# Fitting a nanobody to a DUF1934 protein

The starting design was a 118-residue nanobody with no reliably placed pose on its target, a DUF1934 domain-containing protein from Erysipelothrix sp. HDW6A. Every structure and effect described here was computed by a model, and none was measured.

Target sequence: MFNLIITITQKNSDDTTTLTDSHGSILNVDPSYLRILYTEPEGASVVLDVYEDEVSMKRHDTWLTQSVFHKSERTELIVSNEHGIVKFDVDVVSMRREENLLYIKYHLSQNNQHVDELEFECIWEPEE

Starting nanobody: QVQLVESGGGLVQPGGSLRLSCVASGFPLSVFDVNWFRQAPGKEREFVAGVRARSGSTYYADSVKGRFTVSRDDAKNTVYLQMNSLKPEDTGVYYCKRTLKPLFISLWGQGTQVTVSS

Co-folded model of the target and the binder:
């Protein structure tokens, strides 16, 4: 078990920044694959599966959010709850992985109509 | 360009009415919850009224219930705030805000001034 602080920063198109510190861990099942697990302070659980060319995300709270972020292929982001499902198209603008950082900038659209552009930054470090 | 533009503010006497509009450009407003907020000089921005995406359910701050009505017209990419029986304490800059909470997406408009005075 890894005791890590997972810092998530998200910025949307109006430059509003959301910053969240979470407790989490990392699993490294082989060199080409990294799993980041964390629980947000308000109770949502998140799994990020990081591969060379893509990241998949699953976020559970009262909503279930599932997305794939692929360097070059359009994918989907799906948001669901007891009242229904909403789907978006995802186009990655840029994606970067460093030793302790995952960064994804992506564009969301629906029916070929722009919805928003977001920057997601995930930084992890050992808990003291 | 992705933006929200409020209009319909102005000067009105106590007891009067105004209708504010919040028009979205560059994106489909229908996928978002939309909330109205207001800010009086020297005070914090406070919630006024909101309307949910899809269900269209509305909800109001206690101070405006029975006087204000929020509605959405997704075909026009617009949300309205009908303000009746206006009071001096309703004076402030009114903002609309779109939100999609699971994705932490939000956007504020630039605001429209409402002044209620004799």
């Amino acid at each position: 078990m890894f005791n890590l602080i997972i810092t998530i920063t998200q910025k949307n198109s109006d430059d509003t920044t959301t910053l969240t510190d979470s407790h989490g861990s990392i699993l490294n099942v082989d060199p080409s694959y990294l799993r980041i697990l964390y629980t947000e302070p308000e109770g949502a659980s998140v799994v990020l599966d990081v591969y060379e060319d893509e990241v998949s995300m699953k976020r559970h709270d009262t909503w279930l959010t599932q997305s794939v972020f692929h360097k070059s292929e359009r994918t989907e982001l799906i948001v669901s709850n007891e009242h229904g499902i909403v789907k978006f198209d995802v186009d990655v603008v840029s994606m970067r992985r460093e030793e302790n950082l995952l960064y994804i900038k992506y564009h969301l659209s629906q029916n070929n109509q722009h919805v928003d552009e977001l920057e997601f930054e995930c930084i992890w470090e050992p808990e003291e | 360009q992705v933006q929200l533009v409020e209009s319909g503010g102005g000067l009105v006497q106590p007891g009067g009415s105004l209708r504010l509009s919040c028009v979205a450009s560059g994106f489909p407003l229908s996928v978002f919850d939309v909330n109205w907020f207001r800010q009086a000089p020297g005070k914090e921005r406070e919630f006024v009224a909101g309307v949910r995406a899809r269900s269209g359910s509305t909800y109001y701050a206690d101070s405006v219930k029975g006087r204000f009505t929020v509605s959405r017209d997704d075909a026009k990419n617009t949300v309205y705030l009908q303000m009746n029986s206006l009071k001096p304490e309703d004076t402030g800059v009114y903002y609309c805000k779109r939100t999609l909470k699971p994705l932490f997406i939000s956007l504020w408009g630039q605001g429209t001034q409402v002044t209620v005075s004799s």

Each candidate was made from, and compared with, the best design so far, called the template. Substitutions are always in the nanobody, and numbering runs sequentially along each chain.

## 1. Positions 27 and 105

The first candidate had leucine in place of Phe27 in CDR1 and threonine in place of Ile105 in CDR3. With the template unplaced, neither had known contacts. Predicted binding came out about equal to the template's, and the pose stayed uncertain.

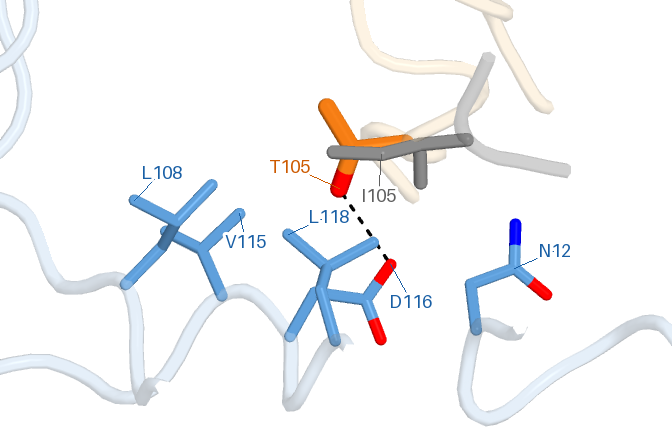
Threonine in place of Ile105 with target Asn12, Asp116 and Leu118; close-ups show old side chains gray, new ones orange and target residues blue. Only one of the repeated predictions is pictured each time, with dashes for its possible hydrogen bonds; some don't hold up in repeat predictions, and the text doesn't count them.

## 2. Positions 102 and 106

This candidate tried arginine in place of Pro102 and threonine in place of Ser106, both in CDR3. It showed reduced predicted binding. Losing proline may have loosened the loop, but there was no dependable pose to check this against.

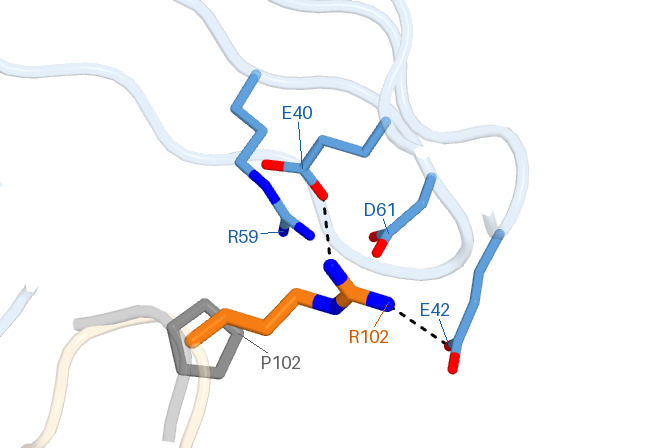
Arginine in place of Pro102 with target Glu40, Glu42 and Asp61, the old binder laid onto the new pose.

## 3. Positions 27, 104 and 106

As for tyrosine in place of Phe27, valine in place of Phe104 and glycine in place of Ser106, the nanobody ended up binding worse in the model. CDR3 lost an aromatic ring and gained flexibility, though no trustworthy contacts tied the result to either.

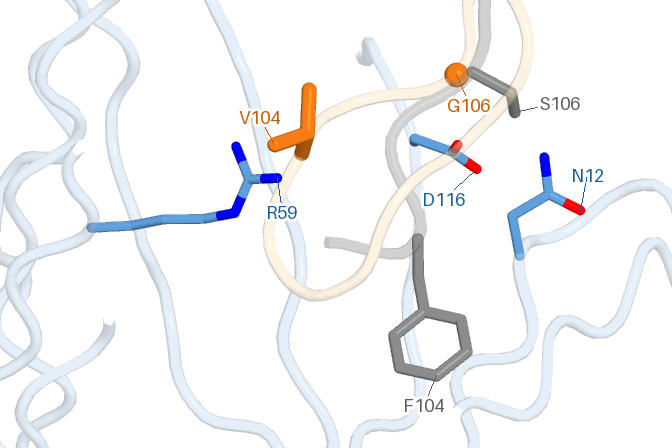
Valine in place of Phe104 and glycine in place of Ser106 with target Asn12, Arg59 and Asp116, the old binder laid onto the new pose.

## 4. Positions 98, 105 and 107

Methionine in place of Arg98, leucine in place of Ile105 and isoleucine in place of Leu107, all in CDR3, left predicted potency about the same. The nanobody remained unplaced, so this said little about what these positions would need in a settled interface.

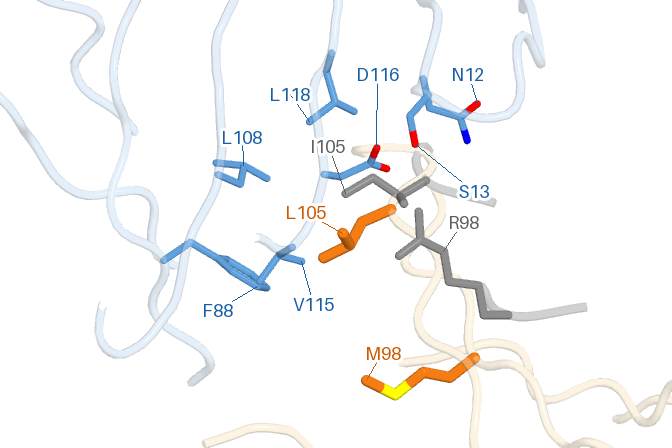
Methionine in place of Arg98 and leucine in place of Ile105 with target Asn12, Val115 and Asp116.

## 5. Positions 102, 104 and 105

Next came lysine in place of Pro102, leucine in place of Phe104 and methionine in place of Ile105. Predicted binding was weaker than the template's. Again no clear pose emerged to explain it.

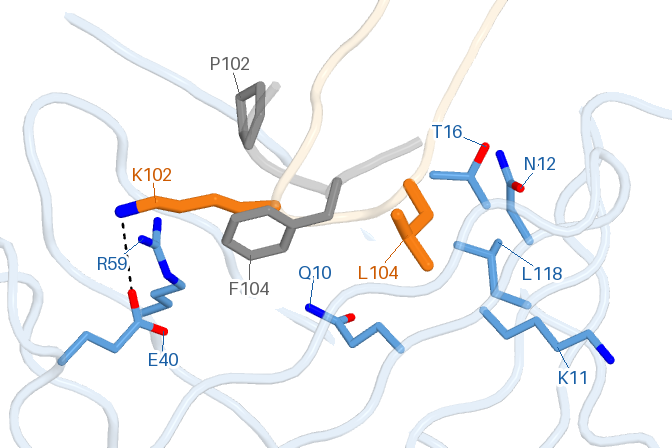
Lysine in place of Pro102 and leucine in place of Phe104 with target Gln10, Glu40 and Arg59.

## 6. Positions 28, 98 and 102

With arginine in place of Pro28 in CDR1, serine in place of Arg98 and valine in place of Pro102, computed binding came out weaker, and placement stayed doubtful. Arginine, lysine and valine at 102 had all now accompanied a decline, suggesting that proline mattered, although none was tried alone.

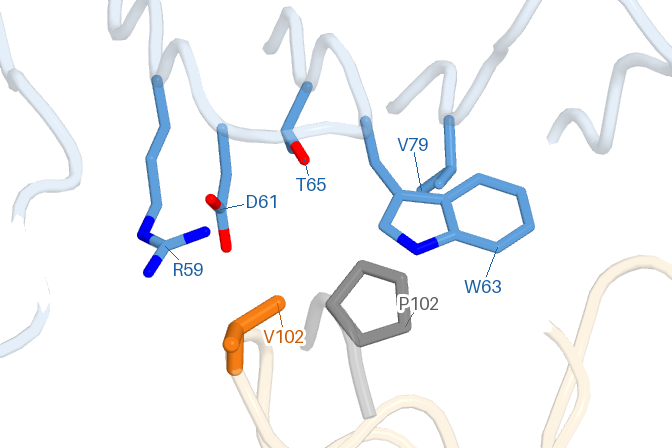
Valine in place of Pro102 with target Arg59, Trp63 and Val79.

## 7. Positions 54 and 103

The variant with serine in place of Arg54 in CDR2 and arginine in place of Leu103 in CDR3 showed reduced predicted binding. Charging the hydrophobic middle of CDR3 may have been costly, but the pose was too uncertain to tell.

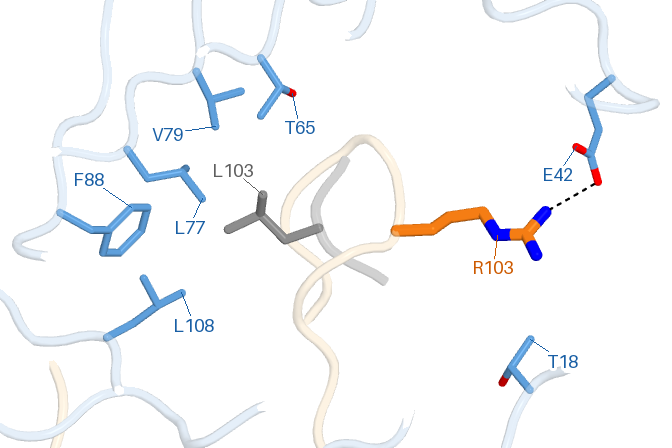
Arginine in place of Leu103 with target Thr65, Leu77 and Val79.

## 8. Positions 28, 54 and 104

As for glycine in place of Pro28, methionine in place of Arg54 and tyrosine in place of Phe104, the nanobody was predicted to bind about as well as before, and the starting design remained the template.

A definite pose did appear, however. Met54 lay against target Trp63, Gly84, Ile85 and Val86, while Gly28 grazed target His114. Tyr104 rested on target Gln10 and Arg59, hydrogen-bonding to the latter. These contacts did not explain the lack of a gain.

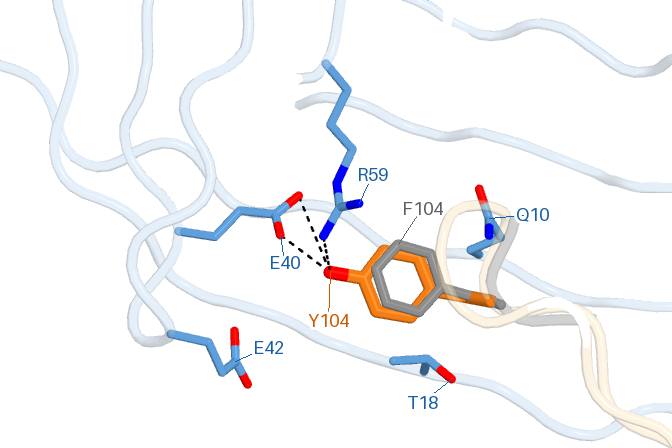
Tyrosine in place of Phe104 with target Gln10, Thr18 and Arg59.

## 9. Positions 54, 106 and 107

Leucine in place of Arg54, glutamate in place of Ser106 and glycine in place of Leu107 rendered the nanobody far more potent in the prediction. This became the template.

Leu54 settled against target Trp63, Gly84 and Val86, a nonpolar patch that plausibly suited it better than arginine. Glu106 made a backbone hydrogen bond to target Asn12 and lay against target Thr16. Gly107 only brushed target Asp14, so perhaps it relieved crowding. No substitution could be credited alone.

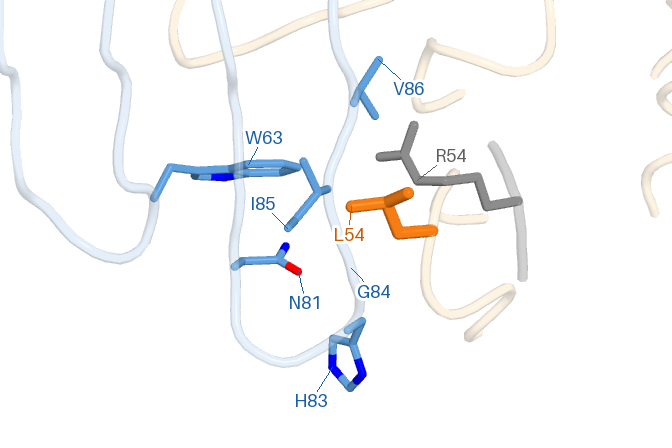
Leucine in place of Arg54 with target Trp63, Gly84 and Val86.

## 10. Positions 54, 99 and 107

This candidate put arginine in place of Leu54, serine in place of Thr99 and leucine in place of Gly107. Leu54 had covered the target's Trp63 patch, Gly107 had skimmed its Asp14, and CDR3's Thr99 had no lasting contact.

Predicted binding was far weaker than the template's, and the pose dissolved. Glu106 was still present, so Leu54, Gly107 or both probably mattered, though the change at 99 could have contributed.

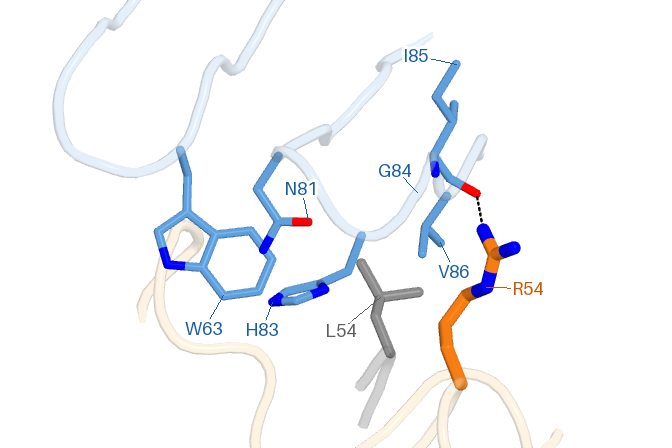
Arginine in place of Leu54 with target Trp63, Gly84 and Val86.

## 11. Positions 28 and 100

Here leucine stood in place of Pro28, which had touched target Gln113 and Val115, and phenylalanine in place of CDR3's Leu100, which had touched target Phe88. With these, predicted binding came out stronger, and both were carried forward.

Leu28 kept proline's partners and added a main-chain hydrogen bond with target His114, plausibly because leucine has the backbone NH that proline lacks. The larger Phe100 reached target Val79 as well as Phe88. Elsewhere, Val31 met target Val115 and Glu106 gained a backbone hydrogen bond to target Thr16. CDR2 gave up contact with target Trp63, His83 and Gly84.

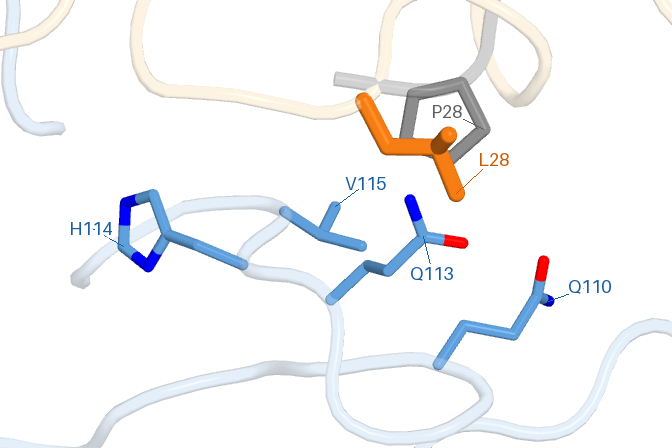
Leucine in place of Pro28 with target Gln113, His114 and Val115.

## 12. Positions 27, 32 and 98

The substitutions were arginine in place of Phe27, valine in place of Phe32 and tyrosine in place of Arg98. The two CDR1 rings had rested on target His114 and Val115 respectively, and Arg98 had formed salt bridges with target Asp14 and Asp116.

The variant showed greatly reduced predicted binding and lost its defined pose. Removing aromatic packing and charge pairing together probably took away too much support.

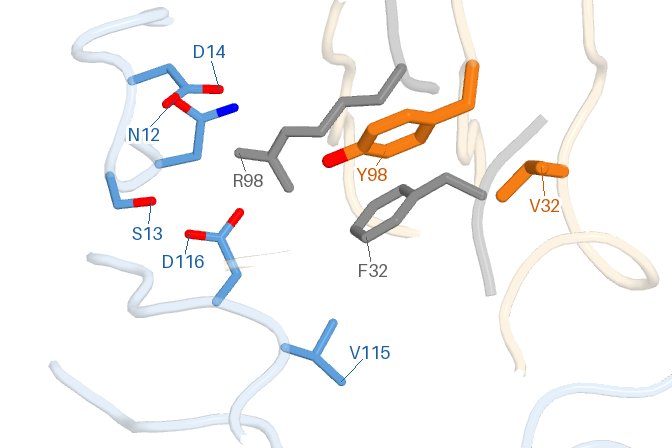
Valine in place of Phe32 and tyrosine in place of Arg98 with target Asp14, Val115 and Asp116.

## 13. Positions 27, 103 and 104

This candidate had isoleucine in place of Phe27, phenylalanine in place of Leu103 and isoleucine in place of Phe104. On the target, Phe27 had touched His114, Leu103 had touched Leu77 and made a backbone hydrogen bond to Gln10, and Phe104 had covered Gln10, Thr18 and Arg59.

The nanobody ended up binding far worse in the model. Phe103 kept leucine's contacts and added target Met57 and Thr65, but Ile104 retained only target Thr18. Ile27 shifted to target Val115, which Leu28 and Val31 lost. The missing flat rings may have outweighed the new packing.

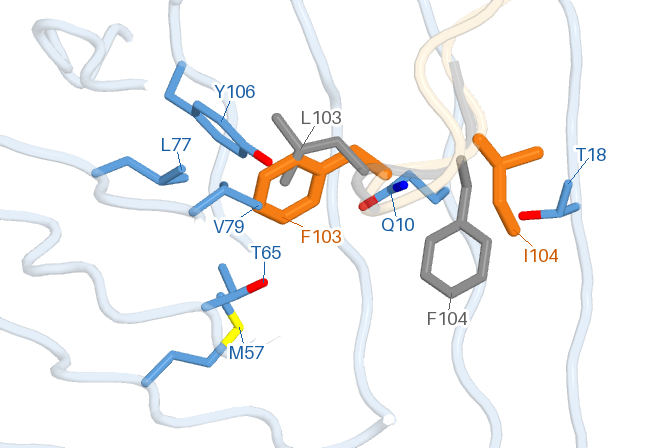
Phenylalanine in place of Leu103 and isoleucine in place of Phe104 with target Gln10, Thr18 and Leu77.

## 14. Positions 27, 28 and 106

Serine went in place of Phe27, glutamate in place of Leu28 and glutamine in place of Glu106. The first two had engaged the target from Gln113 to Val115, and Glu106 had hydrogen-bonded to its Asn12 and Thr16.

These rendered the nanobody far less potent in the prediction. All three new residues made only glancing contact, and Arg98 lost its salt bridge to target Asp14. Polar side chains probably could not replace CDR1's hydrophobic packing, though glutamine may have shared the blame.

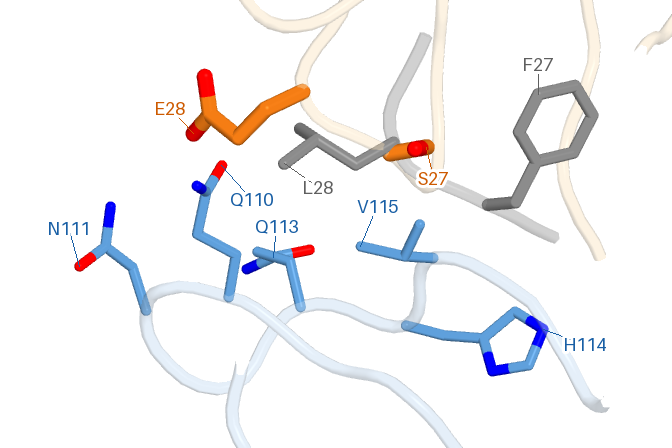
Serine in place of Phe27 and glutamate in place of Leu28 with target Gln110, His114 and Val115.

## 15. Positions 104 and 105

This variant had tyrosine in place of both Phe104 and Ile105. On the target, Phe104 had lain across Gln10, Thr18 and Arg59, and Ile105 against Asn12, Asp116 and Leu118.

Predicted binding was far weaker than the template's, with no reliable pose. Tyr104 had been accommodated in candidate 8, so bulk at 105 was the likelier problem, although that comparison involved a different background.

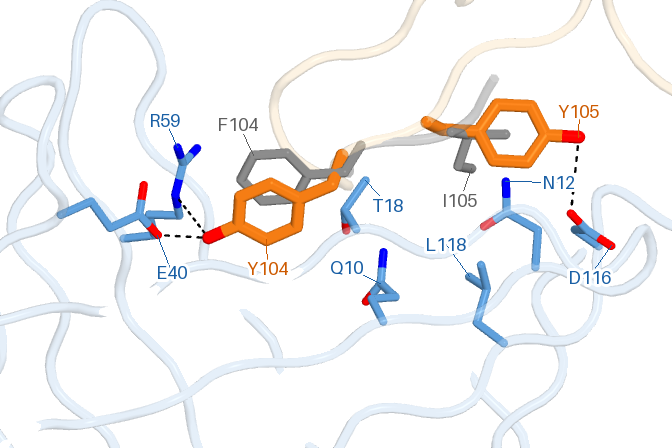
Tyrosines in place of Phe104 and Ile105 with target Asn12, Arg59 and Leu118.

## 16. Positions 53, 102 and 105

The substitutions were serine in place of Ala53, phenylalanine in place of Pro102 and valine in place of Ile105. CDR2's Ala53 had no lasting contact, Pro102 had sat against target Trp63 and Val79, and Ile105 against target Asn12, Asp116 and Leu118.

With these, computed binding came out far weaker. Ser53 stayed clear of the target and Phe102 kept proline's partners, but Val105 lost target Asp116 and Phe100 lost target Val79. As in earlier candidates, proline may have been needed to shape the loop; the shorter valine could also have hurt.

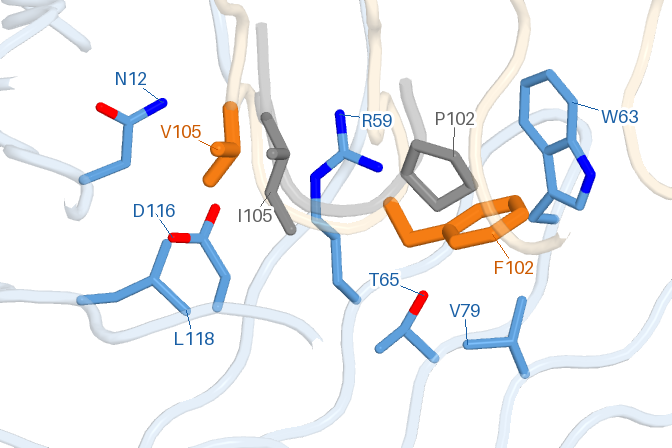
Phenylalanine in place of Pro102 and valine in place of Ile105 with target Trp63, Val79 and Asp116.

## 17. Positions 26, 53 and 55

This candidate had asparagine in place of Gly26, glycine in place of Ala53 and aspartate in place of Ser55. CDR1's Gly26 had grazed target His114, and the two CDR2 residues had no persistent contacts.

The variant showed improved predicted binding, and all three were kept. Their contacts were essentially unchanged and did not explain the gain; an effect on loop shape was possible.

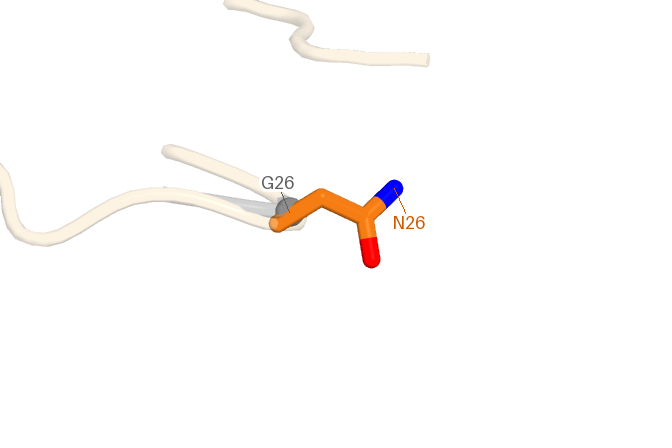
Close-up of asparagine in place of Gly26, with no target residue near enough to be drawn.

## What this target wants

Candidate 17 was the best design, with a confidently modelled interface and far stronger predicted binding than the start. It combined the substitutions of candidates 9, 11 and 17.

Final nanobody: QVQLVESGGGLVQPGGSLRLSCVASNFLLSVFDVNWFRQAPGKEREFVAGVRGLDGSTYYADSVKGRFTVSRDDAKNTVYLQMNSLKPEDTGVYYCKRTFKPLFIEGWGQGTQVTVSS

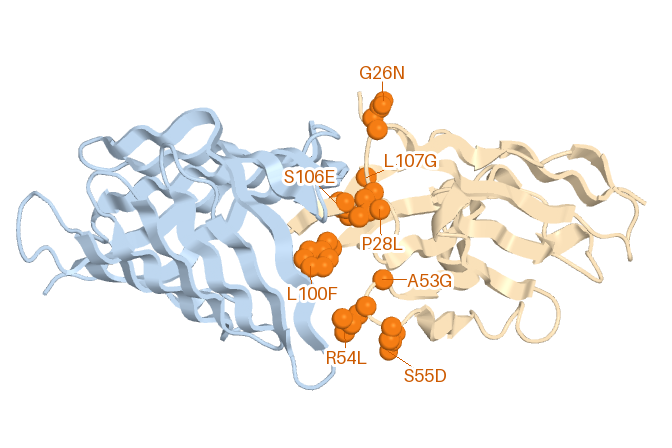
The final complex, target pale blue and nanobody pale orange, with side chains that differ from the start as orange spheres.

The predictions favored a largely hydrophobic CDR3 laid across the target's strands. Phe100 met target Val79 and Phe88, Pro102 met target Trp63 and Val79, and Leu103 met target Leu77. An aromatic ring at 104 covered target Gln10, Thr18 and Arg59, and a medium aliphatic residue at 105 reached target Asn12, Asp116 and Leu118. Polar anchors flanked this stretch: Arg98 paired with target Asp14 and Asp116, and Glu106 made backbone hydrogen bonds to target Asn12 and Thr16.

In CDR1, the predictions favored aromatic rings at 27 and 32 and valine at 31 around target Val115, with leucine at 28 bonding main chain to main chain with target His114. They also favored leucine at 54, which ended up against target His83, together with glycine at 107.

The changes to avoid, by these predictions, were replacing Pro102, making 27 and 28 polar, removing the aromatic rings or Arg98 from the settled interface, crowding 105, and restoring Arg54 with Leu107. Every candidate changed several residues, so each single-position preference remains an inference.